# Changes to a nanobody against an ABC transporter domain-containing protein

The target was an ABC transporter domain-containing protein.

Target sequence: MTPPELRVENVTLRFGGIRALDDVSFTVGSGSLHALIGPNGAGKSSCFNVISGLYRANTGSVRLGDTVLSGLPPHRLARLGVGRSFQNAALSPGSTVLDNVMLGRHALTKGGFLACGLRLPWTVRAERRHSARVREICDFLGIGGLVDLPVGALPYGAVKRVDLARALAVEPVLLLLDEPAAGMNATETAELAGTIRDVRDELGISILLVEHDMGLVMGIADRVTVLDFGKRIADGTPAEVQSDPDVIRAYLGTEATA

Starting nanobody (numbered sequentially, not by an antibody scheme): QLQLVESGGGLVQAGGSLRLSCTASGRPGIMGWFRQGPGKEREFVASITFSGRTTYYADSVKGRFTISRDNAKNTLYLQMNSLKSEDTAVYYCAKVRGSFGADEAPPEEEYDVWGKGTRVTVSS

Here is the predicted structure of the unmutated complex.
């Protein structure tokens, strides 16, 4: 019943002579909403991509419970119950919301496009079950009334919720979110933050949330890890991190150069 | 943490009607009603998906009870009509963790958050 912990252990990642991550360790506790934050260039995206299987760490490991995730390709992670949003998700704007979200479920099955293309009886029954489940997910995310609309017709905030729905269509034990509120105003951000918390609370799943903005994180995260220049500089509750002098200096330094 | 609070129980004459409410402190997915009569084990009454599109009922209440929900108020309802003395019980609101939809009524073991119950007494 409880989701496994995600353990990032001594992860180092280099691109040529540049060390994007330098001995990074942290744990996303079972059922925890965990935020990974830091200034731009701190290594957040690199860390997220290592966890999600897009980058291969030079050293260290990533574990989900007893399972080593490091070295596995992204499609294998989906089968292990890792749901992922994409900062630049390639939604098909001419396809409906339902079709786009259903793509997340098809990514779980080997040979899914062949079986669906043949319209076999058990794929039709499975597709109906999947569609019903996806509609419930969309209703929970406040986009149920939009499921039959083309994604290209949606306002920006709704598109971000479609991407979240697609990540949830995996029915994950671990949900990885990359700047899900990017480009939103304060009201939209608060609503999405509440929705993400409701997802964690209802599903009892673990969430790793990558964000730049401390404001969203302070409202919903249980724990926060802060990166700066590829290194972990803090790990604690939102209140502890917000008052941490090293964290304050890291964000002030970025502000000064901007 | 999610909390469920039932209300609307009371004394009603056989053949009468009563509406139970359950207010959630959060945003629950699949919800249901259970009841425990005097000297009996707790039994399933009805369940409903988040959207309200799919409902399930125990055979003993089909046609008499209607489960519904208002997600804007995070409130679950049970409309009980044509009440019988055997409907006398403590009625519990409950929710299922980790599922947005079900192909069949979730078994009692899948419900992980429970209300304290509201008593319904049907007099003959």
């Amino acid at each position: 019943m409880t989701p496994p912990e995600l353990r990032v252990e001594n992860v180092t990642l280099r691109f040529g002579g540049i060390r994007a991550l330098d001995d990074v360790s942290f744990t996303v506790g079972s059922g925890s909403l965990h935020a990974l934050i830091g200034p731009n260039g701190a290594g957040k995206s690199s860390c997220f991509n290592v966890i999600s299987g897009l980058y291969r760490a030079n050293t260290g490991s990533v574990r989900l419970g007893d399972t080593v995730l490091s070295g596995l390709p992204p499609h294998r992670l989906a089968r292990l119950g890792v749901g992922r949003s994409f900062q630049n998700a390639a939604l098909s704007p001419g396809s409906t919301v339902l079709d786009n979200v259903m793509l997340g479920r098809h990514a779980l099955t080997k040979g899914g496009f062949l079986a669906c293309g043949l319209r076999l009886p058990w794929t039709v029954r499975a597709e109906r079950r999947h569609s019903a489940r996806v509609r419930e997910i969309c209703d929970f995310l406040g986009i149920g009334g939009l499921v039959d609309l083309p994604v290209g017709a949606l306002p920006y905030g709704a598109v971000k919720r479609v991407d979240l729905a697609r990540a949830l269509a995996v029915e994950p034990v671990l949900l990885l979110l990359d700047e899900p509120a990017a480009g939103m105003n304060a009201t939209e951000t608060a609503e999405l933050a509440g929705t993400i918390r409701d997802v964690r609370d209802e599903l009892g799943i673990s969430i790793l949330l990558v964000e730049h903005d401390m404001g969203l994180v302070m409202g919903i995260a249980d724990r926060v890890t802060v990166l700066d220049f590829g290194k972990r500089i803090a790990d604690g509750t939102p209140a502890e991190v917000q008052s941490d002098p090293d964290v304050i200096r890291a964000y002030l330094g970025t502000e000064a150069t901007a | 943490q999610l909390q469920l609070v039932e209300s609307g129980g009371g004394l009603v004459q056989a053949g009468g009607s009563l509406r139970l409410s359950c207010t959630a402190s959060g945003r629950p997915g699949i919800m249901g009603w259970f009841r425990q009569g005097p000297g009996k084990e707790r039994e399933f009454v009805a369940s409903i998906t988040f959207s309200g599109r799919t409902t399930y009922y125990a055979d003993s209440v089909k046609g008499r009870f209607t489960i519904s929900r208002d997600n804007a108020k995070n409130t679950l309802y049970l409309q009980m009509n044509s009440l019988k003395s055997e409907d006398t019980a403590v009625y519990y609101c409950a929710k299922v963790r980790g599922s947005f939809g079900a192909d069949e009524a979730p078994p009692e073991e899948e419900y992980d958050v429970w209300g304290k119950g509201t008593r319904v007494t049907v007099s003959s």

All structures and effects described here came from computation, and none was measured experimentally.

## Thr49Ser

Thr49Ser, in the nanobody's second binding loop (CDR2), gave a much lower predicted affinity than the starting design, which remained the baseline. Threonine had hydrogen-bonded to target Glu136 and rested against it. Serine kept the hydroxyl and lacked only a methyl group, but the mutant could not be placed reliably on the target, so the cause was uncertain.

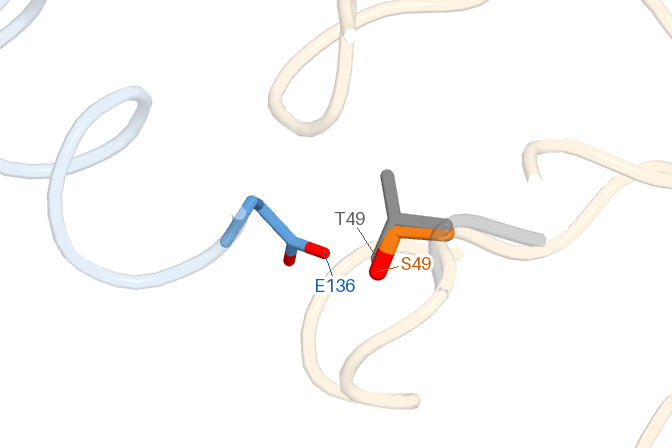
Thr49Ser overlaid on the earlier pose beside target Glu136, with the old side chain gray, the new one orange and target residues blue. Each close-up shows one of several predicted models, with close polar atoms joined by dashes; the text follows the consensus of the predictions, so the two can differ.

## Gly29Val

Predicted affinity was higher with Gly29Val, in CDR1. Glycine's backbone hydrogen bond to target Glu202 gave way to valine packing against target Phe140. Glu202 also gained a backbone hydrogen bond from nanobody Arg27 and lost its salt bridge with nanobody Lys95. Covering the aromatic ring with a nonpolar side chain probably outweighed the losses, and this mutant became the baseline.

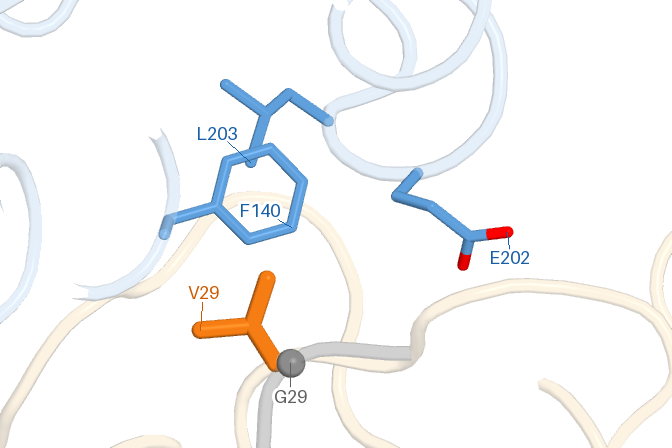
Gly29Val with target Phe140, Glu202 and Leu203.

## Arg53His and Phe100Ile

Combining Arg53His in CDR2 with Phe100Ile in CDR3 left predicted affinity essentially unchanged. Histidine gave up arginine's salt bridge to target Asp139. Isoleucine kept phenylalanine's contacts with target Glu136, Ile137, Phe140 and Leu203 and added Arg133, suggesting that this largely hydrophobic patch could accept an aliphatic group. The changes may have been neutral or may have offset each other, and neither was kept.

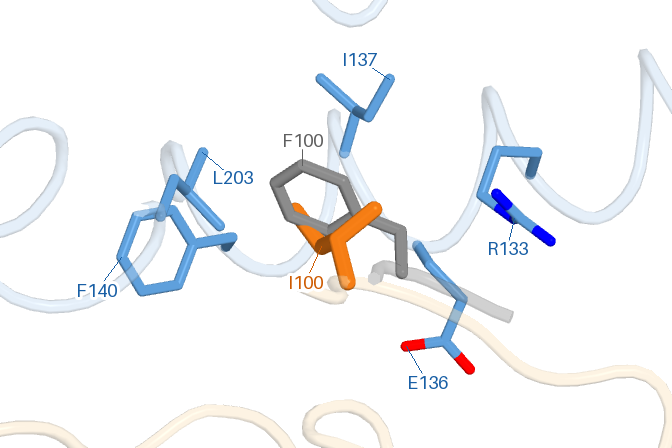
Phe100Ile with target Arg133, Glu136, Ile137, Phe140 and Leu203.

## Ser51Tyr

The CDR2 mutant Ser51Tyr had a far lower predicted affinity than the baseline and was discarded. Serine had hydrogen-bonded to target Glu136 through both backbone and side chain while lying against target Asp139. No dependable complex emerged with tyrosine, whose ring may have been too large for this close polar fit.

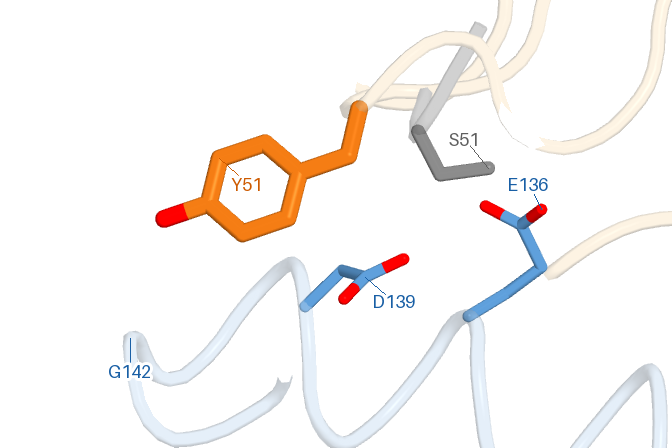
Ser51Tyr with target Glu136, Asp139 and Gly142.

## Phe50Tyr

At the adjacent position, Phe50Tyr made little difference to predicted affinity. Tyrosine reproduced the backbone hydrogen bond to target Glu136 and the packing against target Asp139 and Phe140. Its extra hydroxyl found no partner, and the baseline retained phenylalanine.

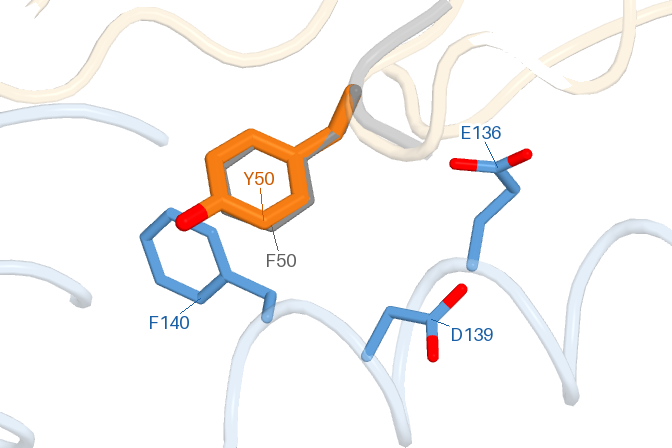
Phe50Tyr with target Glu136, Asp139 and Phe140.

## Phe50Val

With Phe50Val, predicted affinity fell far below the baseline, and the change was dropped. The model settled on no clear binding mode. Since tyrosine had been tolerated, the short, branched valine probably could not replace an aromatic ring spanning target Asp139 and Phe140.

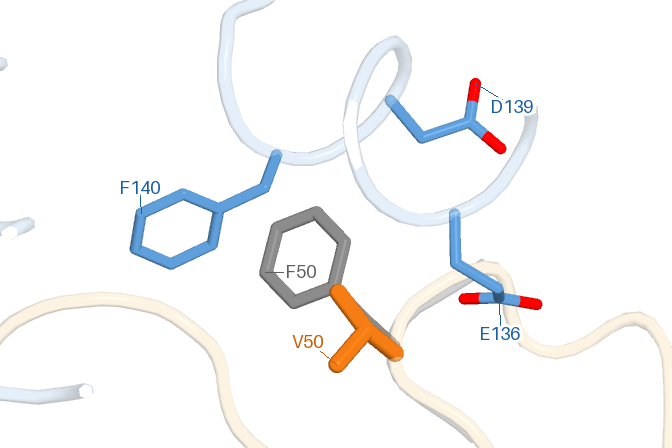
Phe50Val overlaid on the earlier pose, with target Glu136, Asp139 and Phe140.

## Phe100His

Phe100His, in CDR3, lowered predicted affinity sharply and was not retained. Phenylalanine had covered target Glu136, Ile137, Phe140 and Leu203, whereas the mutant's position on the target was uncertain. The polar imidazole plausibly suited this patch less well than either phenylalanine or isoleucine.

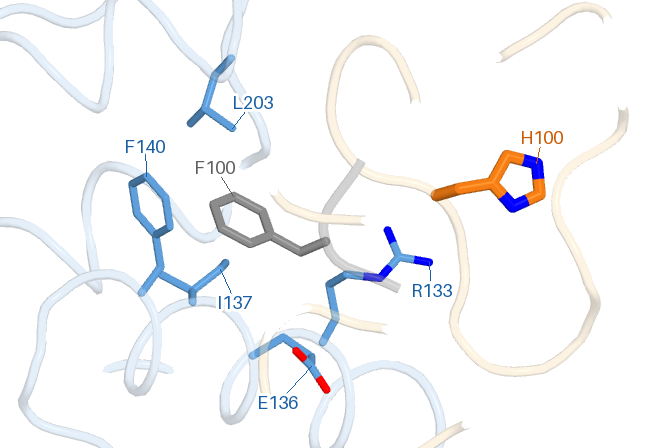
Phe100His overlaid on the earlier pose, with target Arg133, Glu136, Ile137, Phe140 and Leu203.

## Thr49Ser and Ala102Gln

When Thr49Ser was paired with the CDR3 change Ala102Gln, predicted affinity was higher, and both entered the baseline. Serine kept the hydrogen bond to target Glu136 without threonine's packing, while glutamine, like alanine, only grazed target Arg133. These contacts did not explain the gain. The contrast with Thr49Ser alone suggested a dependence on context, which now included nanobody Val29 as well as Gln102.

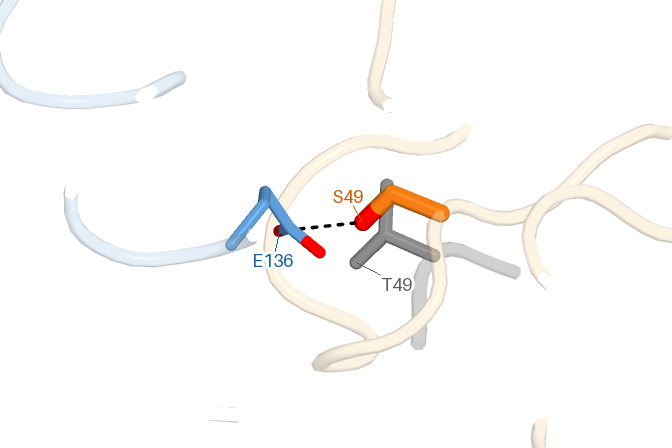
Thr49Ser with target Glu136.

## Lys95Arg and Pro107Glu

Two CDR3 changes, Lys95Arg and Pro107Glu, together raised predicted affinity and were carried forward. Lysine had only brushed target Glu202, but arginine formed a salt bridge with it, and nanobody Gly98 gained a hydrogen bond between its backbone and that of Glu202. Position 107 made no lasting target contact before or after. Arginine's longer reach and broad charged group offered the likelier explanation, although neither change was tested alone.

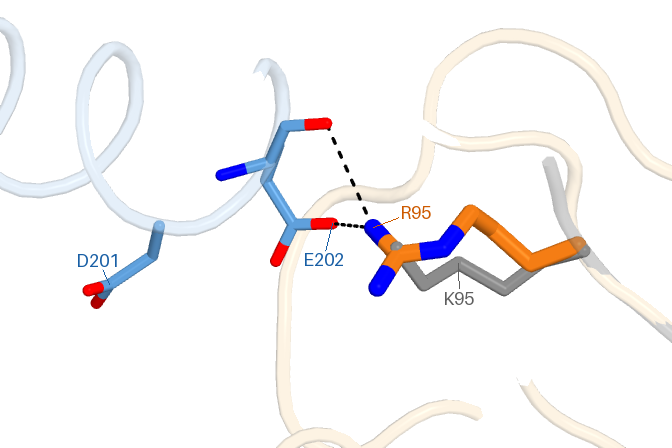
Lys95Arg with target Asp201 and Glu202.

## Arg97His and Gly98Trp

The CDR3 mutant carrying Arg97His and Gly98Trp showed lower predicted affinity, so the baseline stood. Histidine kept arginine's contact with target Gly204, hydrogen-bonded to its backbone and also touched Leu203. Tryptophan reached target Met1, Pro3 and Val173, bonding to the Met1 backbone, but glycine's backbone bond to target Glu202 disappeared. The new contacts may not have compensated for that bond or for a loop shape that glycine allowed.

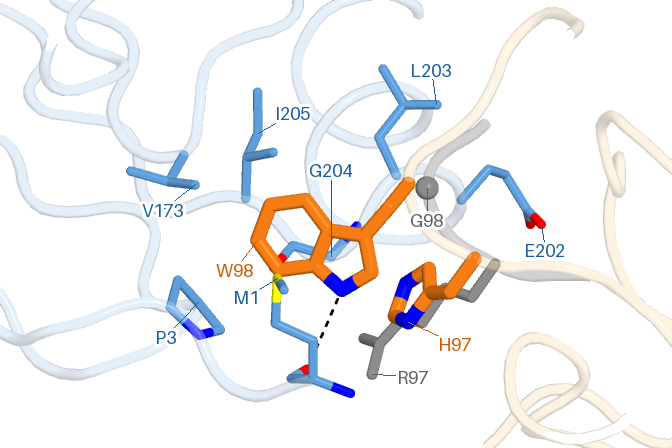
Gly98Trp and Arg97His with target Met1, Pro3, Val173, Glu202, Leu203, Gly204 and Ile205.

## Arg97His and Phe100Tyr

Predicted affinity was much lower when Arg97His accompanied Phe100Tyr, and neither was adopted. Histidine again bonded to the backbone of target Gly204. Tyrosine retained target Ile137 and Leu203 but exchanged Glu136 and Phe140 for Glu171, and nanobody Arg53 lost a salt bridge that it had made with target Glu136 in this baseline. The hydroxyl may have displaced the ring from its nonpolar seat, though histidine could also have contributed.

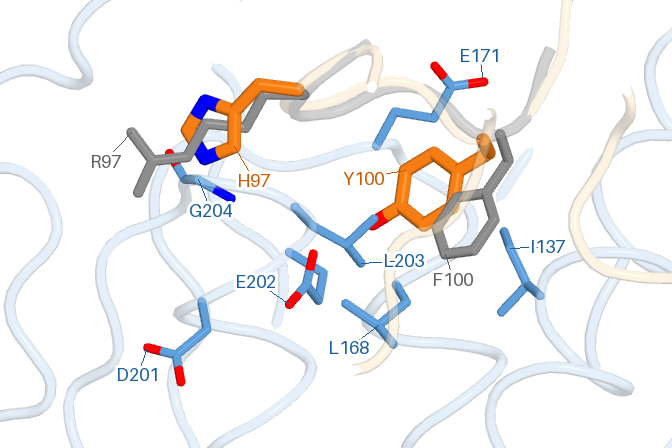
Phe100Tyr and Arg97His with target Ile137, Leu168, Glu171, Asp201, Glu202, Leu203 and Gly204.

## Ser51Tyr and Asp103Lys

Ser51Tyr with the CDR3 change Asp103Lys produced a far lower predicted affinity, and the pair was set aside. In the baseline, serine hydrogen-bonded to target Glu136, and aspartate formed salt bridges with target Arg129 and Arg133. The mutant yielded no trustworthy structure of the complex. Lysine might have been repelled by the arginines, but Ser51Tyr alone had already caused a large drop, so the cost of reversing the charge remained unknown.

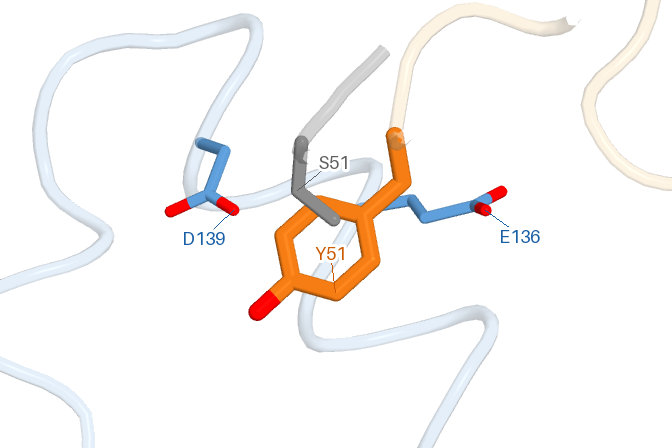
Ser51Tyr with target Glu136 and Asp139.

## Val96Ala and Phe100Trp

Val96Ala and Phe100Trp, both in CDR3, gave higher predicted affinity and joined the baseline. Tryptophan kept target Ile137, Phe140 and Leu203 and touched Arg133 in place of Glu136, while position 96 still made no steady contact. Nanobody Val29 now lay against target Glu202 and took over the backbone bond to it from Arg27. Nanobody Arg97 left target Gly204 to bond with the Asp201 backbone, and nanobody Asp103 stopped packing against target Arg129. The larger indole may have filled the hydrophobic patch better, although alanine could have helped the loop adjust.

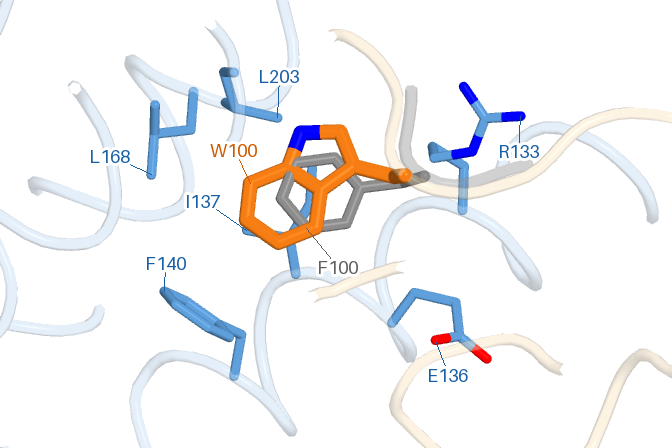
Phe100Trp with target Arg133, Glu136, Ile137, Phe140, Leu168 and Leu203.

## Arg27Lys and Gly98Ile

Introducing Arg27Lys in CDR1 with Gly98Ile in CDR3 lowered predicted affinity greatly, and both were rejected. Lysine preserved the contacts with target Phe140 and gained a backbone bond to Glu202, but touched Asp198 without arginine's salt bridge. Isoleucine lost glycine's backbone bond to Glu202. Nanobody Val29 and Arg97 also parted from Glu202, with Arg97 shifting to target Leu203 and Gly204, and nanobody Trp100 picked up target Glu171. Either the missing salt bridge or the disturbance around Glu202 could have been responsible.

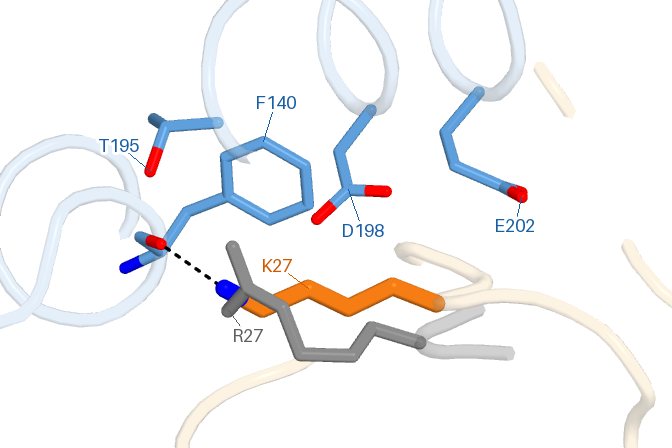
Arg27Lys with target Phe140, Thr195, Asp198 and Glu202.

## Trp100Leu

For Trp100Leu, predicted affinity was far lower, and tryptophan stayed in the baseline. Leucine still touched target Ile137, Phe140 and Leu203, added Glu136, and met Arg133 through a backbone hydrogen bond instead of packing. Nanobody Asp103 regained packing against target Arg129, but nanobody Phe50 lost its backbone bond to Glu136. Leucine probably buried less surface than the indole, despite having similar neighbours.

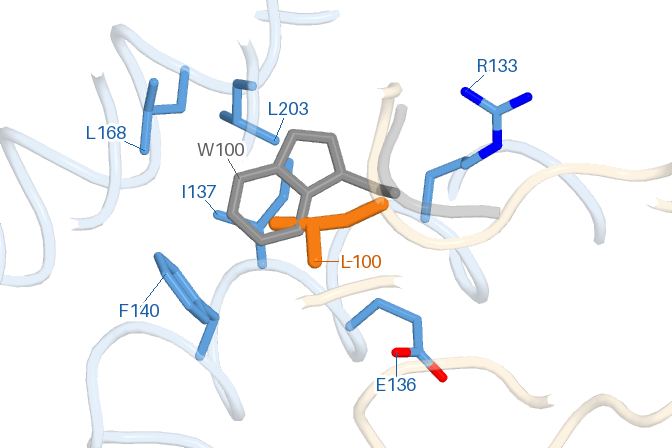
Trp100Leu with target Arg133, Glu136, Ile137, Phe140, Leu168 and Leu203.

## Ser49Gly

Ser49Gly, in CDR2, led to lower predicted affinity and was not kept. Glycine lacked the hydroxyl with which both serine and threonine had bonded to target Glu136, and it made no stable contact. That loss, perhaps with added loop flexibility, was the likely cause.

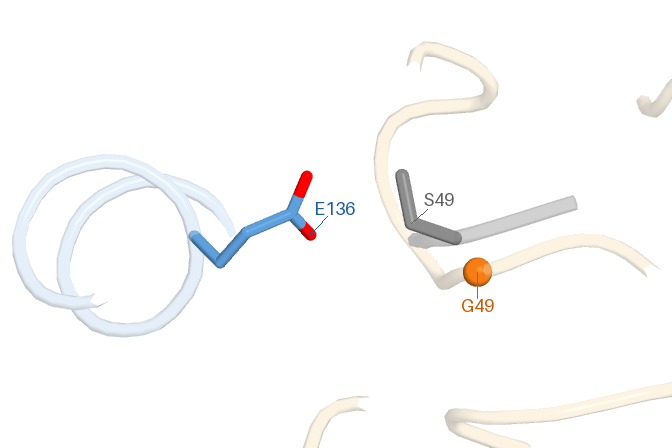
Ser49Gly with target Glu136.

## Pro28Asn and Ser51Asp

The mutant with Pro28Asn in CDR1 and Ser51Asp in CDR2 had much lower predicted affinity and did not replace the baseline. Proline had made only glancing contact with target Glu202, whereas serine had bonded to target Glu136 and touched Asp139. No reliable binding arrangement was found. Repulsion between the new aspartate and those two acidic residues seemed plausible, but losing proline's rigidity could also have mattered.

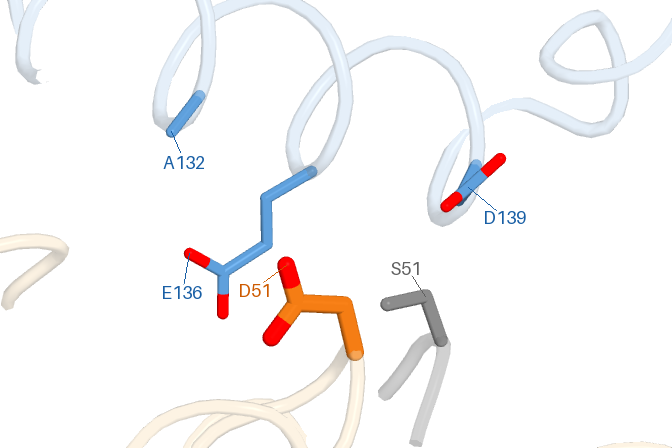
Ser51Asp with target Ala132, Glu136 and Asp139.

## Combined changes and target preferences

The best design carried Gly29Val, Thr49Ser, Lys95Arg, Val96Ala, Phe100Trp, Ala102Gln and Pro107Glu. Its predicted affinity was far higher than that of the starting nanobody, and its interface was modelled with confidence.

Final sequence: QLQLVESGGGLVQAGGSLRLSCTASGRPVIMGWFRQGPGKEREFVASISFSGRTTYYADSVKGRFTISRDNAKNTLYLQMNSLKSEDTAVYYCARARGSWGQDEAPEEEEYDVWGKGTRVTVSS

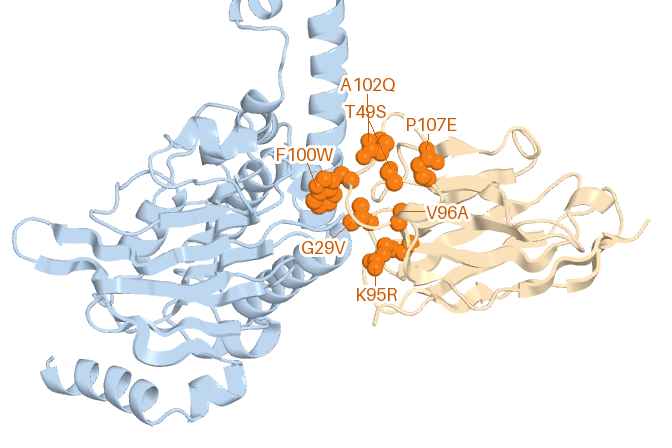
The final complex, with the target pale blue, the nanobody pale orange and side chains that differ from the start as orange spheres.

The predictions favored nonpolar cover for target Ile137, Phe140 and Leu203, supplied by a large hydrophobic side chain at nanobody position 100 (tryptophan, alongside Ala96), an aromatic ring at 50 and valine at 29. At target Glu136, they favored small hydroxyl-bearing residues at nanobody positions 49 and 51. Nanobody arginines at 27, 53 and 95 paired with target Asp198, Asp139 and Glu202, respectively, although Arg53 appeared replaceable in one double mutant. Glycine at nanobody position 98 allowed backbone pairing with Glu202.

The predictions disfavored valine at nanobody position 50, tyrosine at 51, glycine at 49, and histidine or leucine at 100. With less certainty, because the evidence came from paired changes, they also argued against aspartate at 51, tyrosine at 100, lysine at 27 and bulky side chains at 98.